Side-chain substitutions in a nanobody against a GNAT acetyltransferase

Our target is a GNAT-family acetyltransferase from Corynebacterium: MLETLWPPSTLQIRAGGLRIVAITDEHLPHVCTITFADIYGDTIPDHAFTWLFTSTPVAAAQFRWSNRANMSSKKWSLDLAAFNEHTGEFIGAIDLRATNFATTRCISTGSWVLHKHQGRGYGTTIRRAICEYGLVTLGATVMQTVWIAGNHASAAVSAKVGYRVVESVTAPAGPNGTPLPAVLAELRRDDYTPNPDVVITGHTPSLHEFLTGERPGPAPSE

Our starting binder is this nanobody, numbered sequentially along its chain: EVQLVESGGRLVRTGGSLRLSCAASGLIFSNSDMSWFRQAPGKEREVVADISGTGDNTWHADFVKGRFTISRDNAKNTVYLQMNSLKPEDTAVYYCARIIKTIVIIAFHWGQGTQVTVSS

Predicted starting complex, target first:
Amino acid sequence: MLETLWPPSTLQIRAGGLRIVAITDEHLPHVCTITFADIYGDTIPDHAFTWLFTSTPVAAAQFRWSNRANMSSKKWSLDLAAFNEHTGEFIGAIDLRATNFATTRCISTGSWVLHKHQGRGYGTTIRRAICEYGLVTLGATVMQTVWIAGNHASAAVSAKVGYRVVESVTAPAGPNGTPLPAVLAELRRDDYTPNPDVVITGHTPSLHEFLTGERPGPAPSE
Amino acid sequence: EVQLVESGGRLVRTGGSLRLSCAASGLIFSNSDMSWFRQAPGKEREVVADISGTGDNTWHADFVKGRFTISRDNAKNTVYLQMNSLKPEDTAVYYCARIIKTIVIIAFHWGQGTQVTVSS
């Protein structure tokens, strides 16, 4: 039974016609065989993700297996895939990452949407959905994300979701990994209004303990 | 607001030792992977050592292996670089960096740097 061996396998997050699930082996072809054109079309922007120019399909699969194999409540990367709920079509990929979540209550996230699906609000829908899961279901106090300063699409999505820029950082970009200015942004639980349009199923007590290190609230014993 | 403040850089003789410190404030330090980098005049910034957020995993560049040791004290929000058997080629500004990773980006928050000078 996979759910007893790897609790994320039961998680489904539904919002805005998207179904978001934890990546298992059946999903690997969707996320491991993409090219830069699948994300950017015919034009390589200065802010393009460097891994699109250096990663092989085998290395990408090993990355996903390593993330899954090394999860613990002390450190985890929860890799998710988004599908159109109606057509079943693959839309994009997301991660949530935490280190020492029991203490930090901080989740960082990144995401991408296939070029052919961009411009349809999916990026915003995905980010709203995972912020609801992180802030409300997991009890994070802050969601963090990073984008290269010239990535105007990511900036627009983040603004719509309610992220606030808090820090200037740098990150390598493009085929040569050129250091470019980047921003760190946060969405804090105190500034967040829960979104009832996000429907989460399969967040079991085992999954909750697996990610947070906490048991769900005690059942009445008397 | 995250701040990274390096200290401990100074002039030292060849063969000497030095310990650099990087104090972090603002964000929760124990969830962040951290690195030391260095930049000599006219050269590109290069990674010296990495340490995981929990401290359980470290990595050192070959040119410092056996001589430098990265460590951390999460109770004090501090990362250290113990530098032994110093050589003139170790002369550089040393930077502490907080690493932020997602599936799409590895980003760096840099400290201001501390100067290490190793005399012949």

Every structure and every effect on binding described here comes from computation, not from experiment.

The first candidate is Phe108Arg, in the binder's CDR3, and against the starting design it computes as flat for binding. The ring's contact with target Pro172 goes, but the backbone hydrogen bond to target Thr170 stays, suggesting that the ring is dispensable. The starting design remains the parent, the best so far, on which we build.

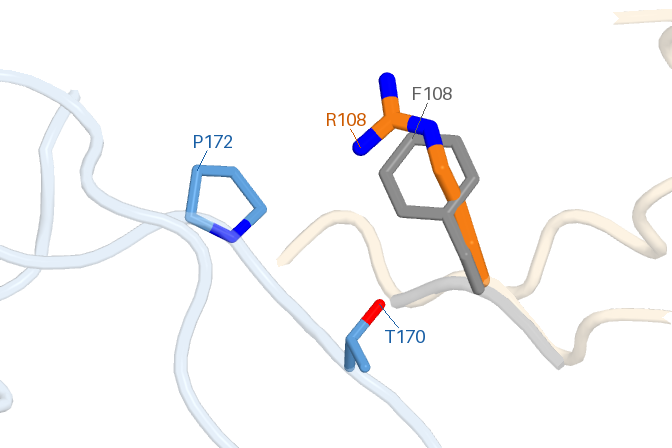
Phe108Arg beside target Thr170 and Pro172, with the old side chain gray, the new one orange and target residues blue. In every panel, a dashed line is a polar contact in that particular model; some don't hold up in repeat predictions, and the text doesn't count them.

In the Arg98Gln variant, also in CDR3, the binder's predicted hold is essentially unchanged. Arginine only grazes target Gln144, Glu167 and Leu184, and glutamine finds no steady partner, so there seems little to lose. Binder Ser30 gains a backbone hydrogen bond to target Asn100, but we keep the parent.

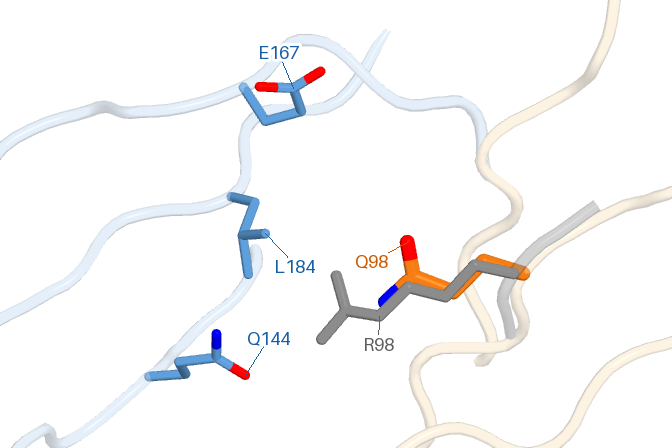
Arg98Gln with target Gln144, Glu167 and Leu184.

When Ile106Gly is introduced in CDR3, the modelled complex is far weaker. Isoleucine merely brushes target Thr170, Ala171 and Pro172, yet with glycine the binder cannot be placed reliably. Such light contacts do not explain the loss; perhaps glycine leaves the loop too flexible.

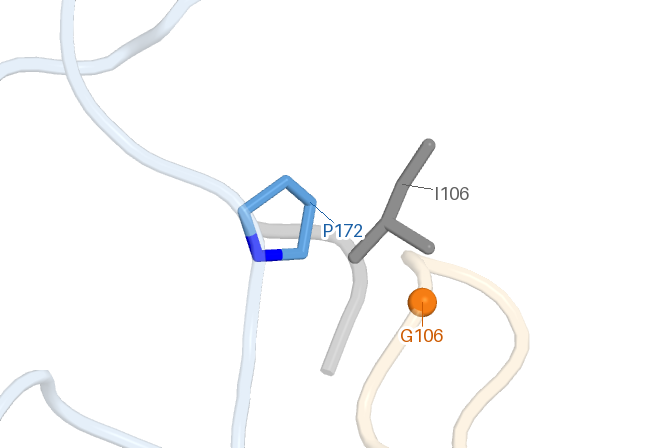
Ile106Gly with target Pro172.

With Val104Ala, in CDR3, the predicted affinity rises. Alanine gives up valine's contact with target Trp112 but keeps the packing against Phe49 and the backbone hydrogen bond to Trp51. Binder Ile103 now reaches target Arg64 and Gly110, and binder Ser30 bonds to target Asn100. The smaller side chain may let the loop settle more snugly. This candidate becomes the parent.

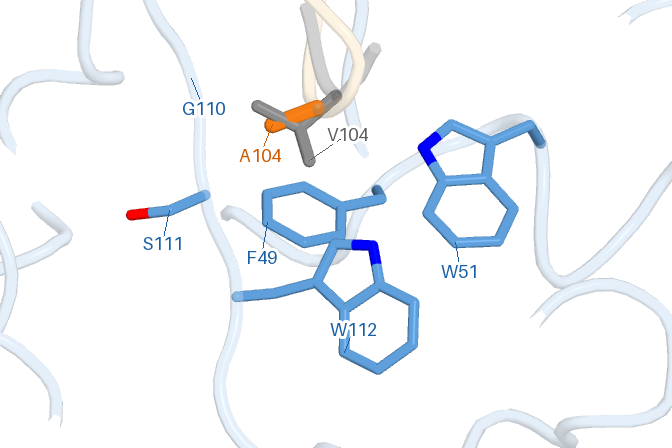
Val104Ala with target Phe49, Trp51 and Trp112.

Swap in Phe108Ile and we get a much weaker predicted binder. The parent hydrogen-bonds to target Thr170 and rests on Pro172, whereas this candidate has no dependable bound structure. Arginine was tolerated here, albeit in the earlier parent, so the trouble may be isoleucine's branching close to the backbone.

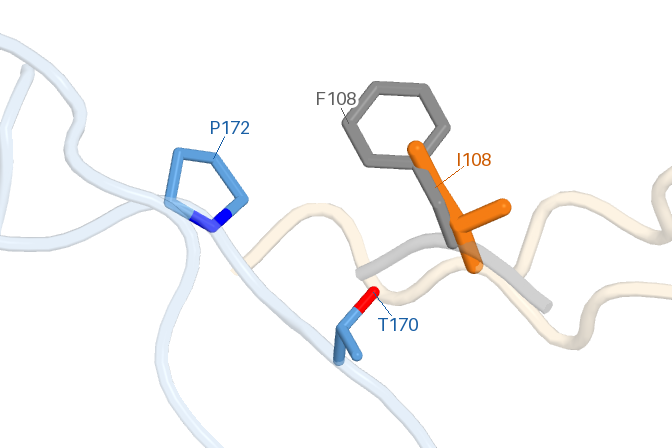
Phe108Ile with target Thr170 and Pro172.

Binding under Gly53Asp, in CDR2, is predicted to be impaired. Glycine hardly meets target Thr99 and Asn100. Aspartate forms a salt bridge with target Lys75 and, along with binder Asn31, packs against Thr99. However, binder Arg98 loses the salt bridge it makes to target Glu167 in this parent, so the local gain may come at a cost elsewhere.

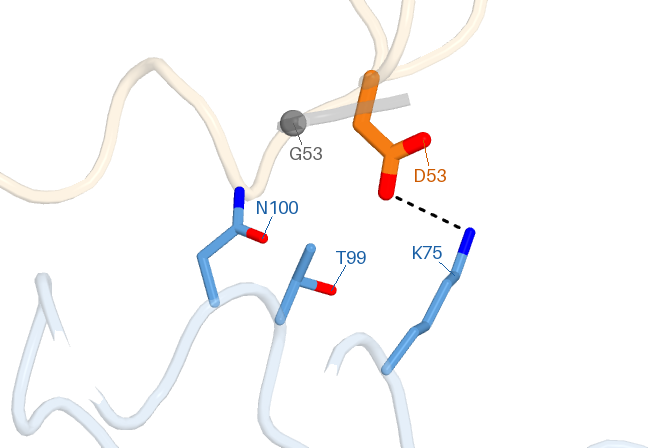
Gly53Asp with target Lys75, Thr99 and Asn100.

Computed against the parent, Lys101Gly in CDR3 is strongly negative for binding. Lysine makes a backbone hydrogen bond to target Arg97, and with glycine the binding geometry becomes uncertain. Glycine could in principle make that same bond, which suggests that the side chain helps hold the loop in shape.

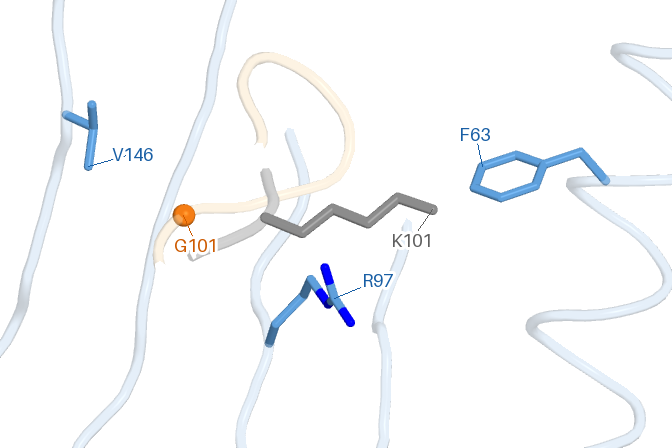
Lys101Gly with target Phe63, Arg97 and Val146.

In the Gly53Tyr variant, the binder's modelled hold is far weaker. Glycine's faint contact with target Thr99 and Asn100 gives way to a complex with no trustworthy arrangement. Both replacements here do harm, so this part of CDR2 probably needs glycine's small size or its backbone freedom.

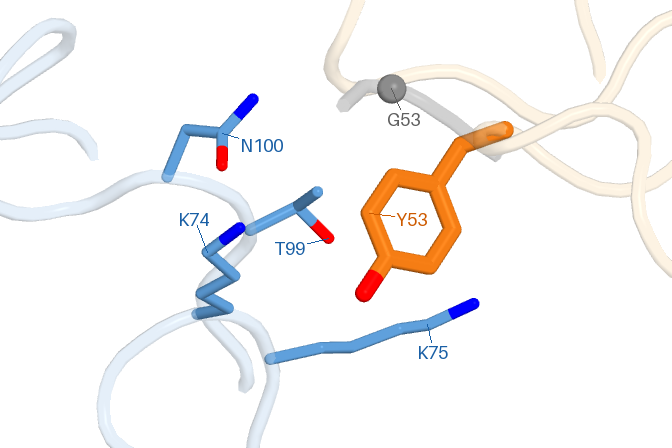
Gly53Tyr with target Lys74, Lys75, Thr99 and Asn100.

When Ile103Ser goes into CDR3, the complex is expected to be much looser. Isoleucine nestles against target Arg64, Ala93, Ile94, Asp95 and Gly110, with backbone hydrogen bonds to Trp51 and Asp95. The serine candidate yields no convincing fit, plausibly because a small polar group cannot fill that space.

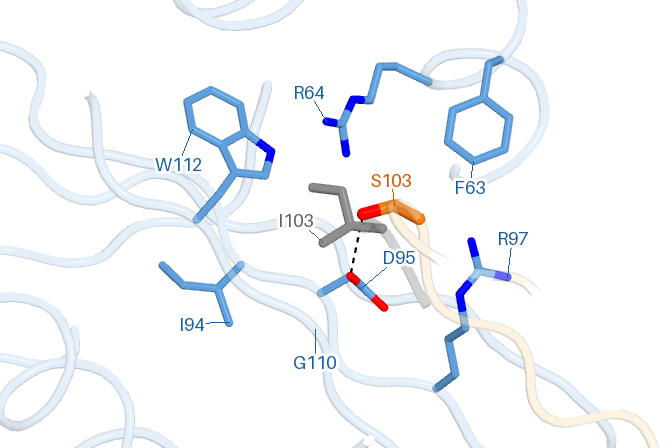
Ile103Ser with target Arg64, Ile94, Asp95 and Gly110.

With Ser30His, in CDR1, the computed affinity falls. Serine makes a backbone hydrogen bond to target Asn100, while the histidine candidate's placement is too uncertain to read contacts from. The ring may be too bulky beside that target loop.

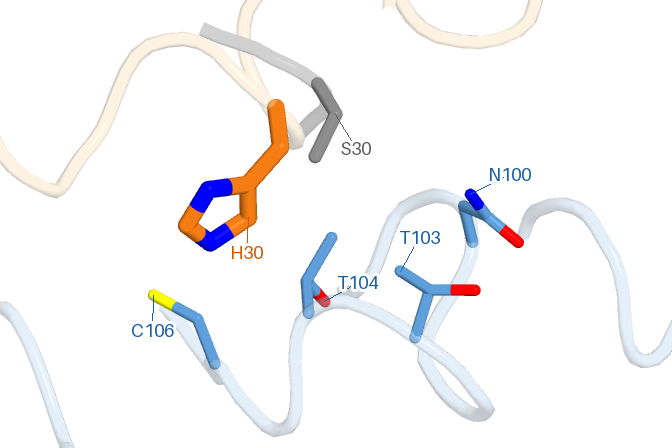
Ser30His with target Asn100, Thr103, Thr104 and Cys106.

Swap in Ile105Leu, in CDR3, and the candidate is predicted to bind much like the parent. Leucine keeps target Val146 and Ile148 but loses Phe49 and Trp147, while binder Thr54 picks up target Lys74. A similarly sized aliphatic group seems adequate, and we stay with isoleucine.

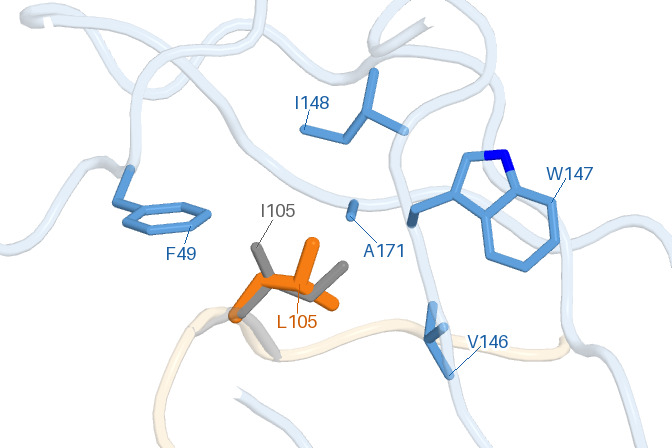
Ile105Leu with target Phe49, Val146, Trp147 and Ile148.

Predicted binding under Ser30Gly is improved. The backbone hydrogen bond to target Asn100 survives, and binder Thr54 gains packing against target Lys74. Taken with histidine, this suggests that the backbone does the work here and a side chain gets in the way. We carry Gly30 forward alongside Ala104.

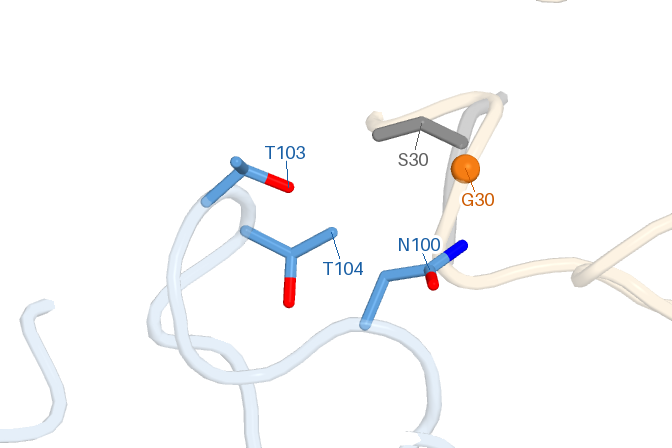
Ser30Gly with target Asn100, Thr103 and Thr104.

Against this new parent, Ile105Phe computes as sharply negative for binding. Isoleucine lies against target Phe49, Val146, Trp147 and Ile148, but phenylalanine gives no reliable binding mode. Since leucine was tolerated, this hydrophobic patch probably lacks room for a rigid ring.

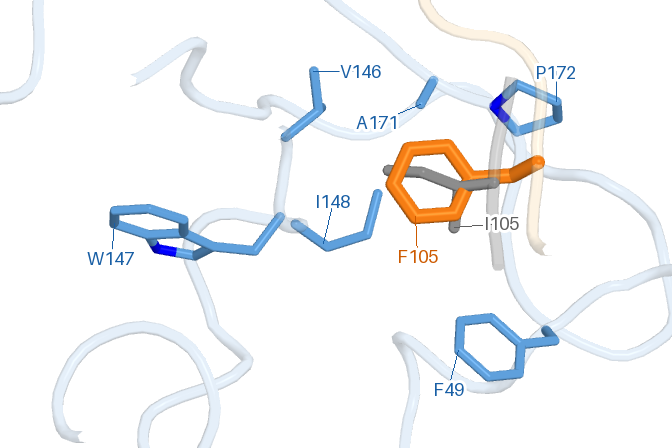
Ile105Phe with target Phe49, Val146, Trp147 and Ile148.

In the Ser52Asp variant, in CDR2, the predicted hold is stronger. Serine scarcely reaches target Lys75; aspartate packs against it and takes over the salt bridge from binder Asp33. Binder Asp56 also pairs with target Lys74, and binder His109 hydrogen-bonds to the backbone of target Ser168. Matching both lysines with acids may explain the gain. This becomes the parent.

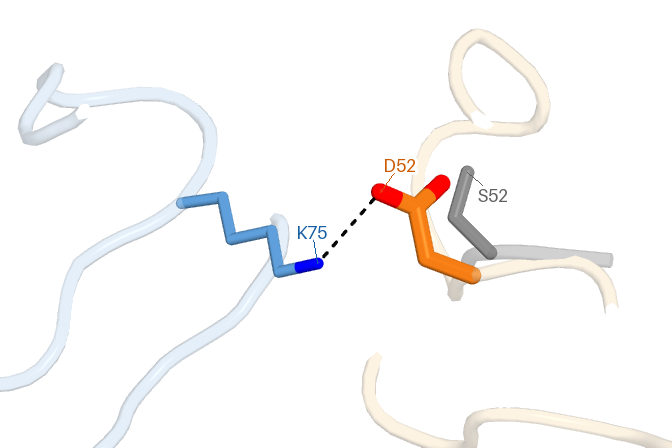
Ser52Asp with target Lys75.

When Ile28Leu is introduced in CDR1, the modelled complex is weaker. The side chain leaves target Thr104 and Cys106 for Gln144. Binder Asp33 regains its salt bridge, but binder Asn31 and His109 lose hydrogen bonds to the target backbone, and binder Ile100 loses target Leu184. Moving one branch point apparently unsettles the wider fit.

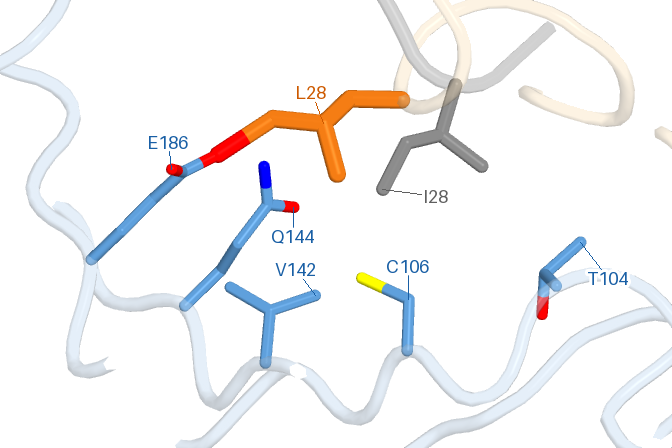
Ile28Leu with target Thr104, Cys106 and Gln144.

With Ile103Leu, the predicted affinity stays about where it was. Leucine keeps both backbone hydrogen bonds and all the packing except that against target Arg64. Set beside serine, this suggests that hydrophobic bulk matters more here than exact shape. The parent keeps isoleucine.

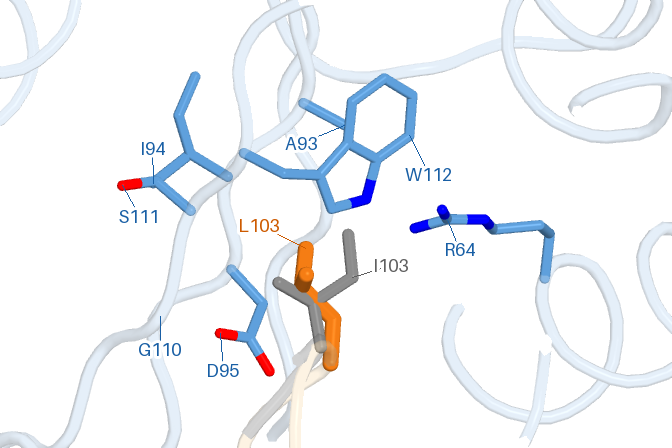
Ile103Leu with target Arg64, Ala93, Ile94, Asp95 and Trp112.

Swap in Asn31Pro, in CDR1, and the nanobody is expected to bind far more weakly. Proline still touches target Thr104 but loses Cys106, and a backbone hydrogen bond replaces asparagine's bond to the main chain of target Thr99. Binder Asp33 regains its salt bridge, while binder Asp52 and Ile100 lose packing and His109 loses its bond to target Ser168. Proline's rigidity may shift how the loops sit.

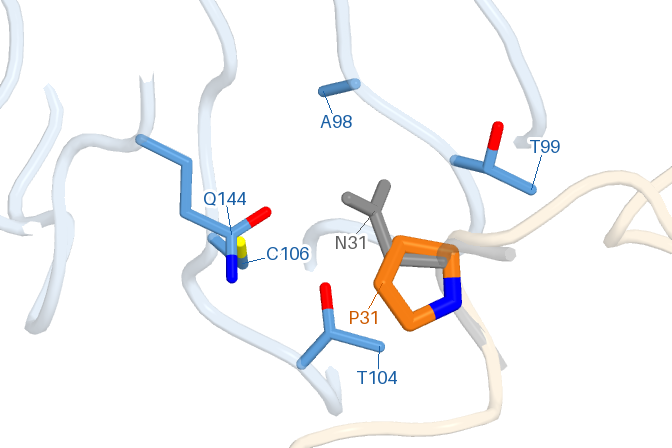
Asn31Pro with target Thr99, Thr104 and Cys106.

The best design of the series combines Ser30Gly, Ser52Asp and Val104Ala, and is predicted to bind far better than the start, with a confidently modelled interface: EVQLVESGGRLVRTGGSLRLSCAASGLIFGNSDMSWFRQAPGKEREVVADIDGTGDNTWHADFVKGRFTISRDNAKNTVYLQMNSLKPEDTAVYYCARIIKTIAIIAFHWGQGTQVTVSS

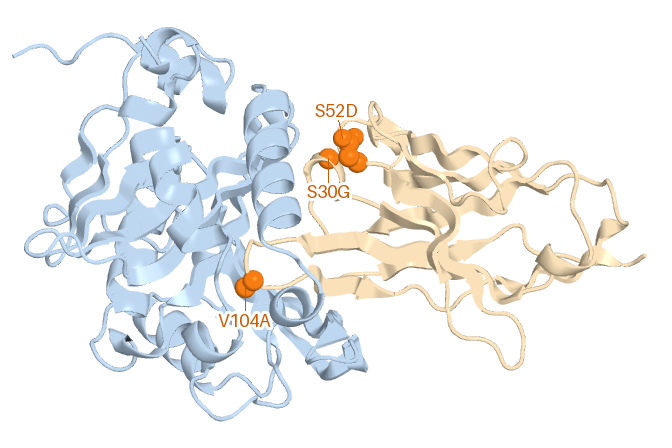
The final complex, with the target pale blue, the binder pale orange and the side chains that differ from the start as orange spheres.

So what does this target want from a binder? The predictions favor a hydrophobic CDR3 with carefully sized side chains. That means isoleucine or leucine at 103 against the target strands bearing Ile94 and Trp112, alanine over valine at 104, and isoleucine or leucine at 105 against target Val146 and Ile148. Backbone hydrogen bonds to target Trp51, Asp95, Arg97 and Thr170 secure this loop, and binder position 108 can make its bond with either phenylalanine or arginine.

In the binder's other loops, the predictions favor Ile28 and Asn31 against target Thr104 and Cys106, glycine at 30 and 53 beside target Asn100, and aspartates at 52 and 56 facing target Lys75 and Lys74. They argue against glycine at binder positions 101 and 106, serine at 103, phenylalanine at 105, isoleucine at 108, leucine at 28, proline at 31, and added bulk at 30 or 53, even when that bulk brings a new salt bridge.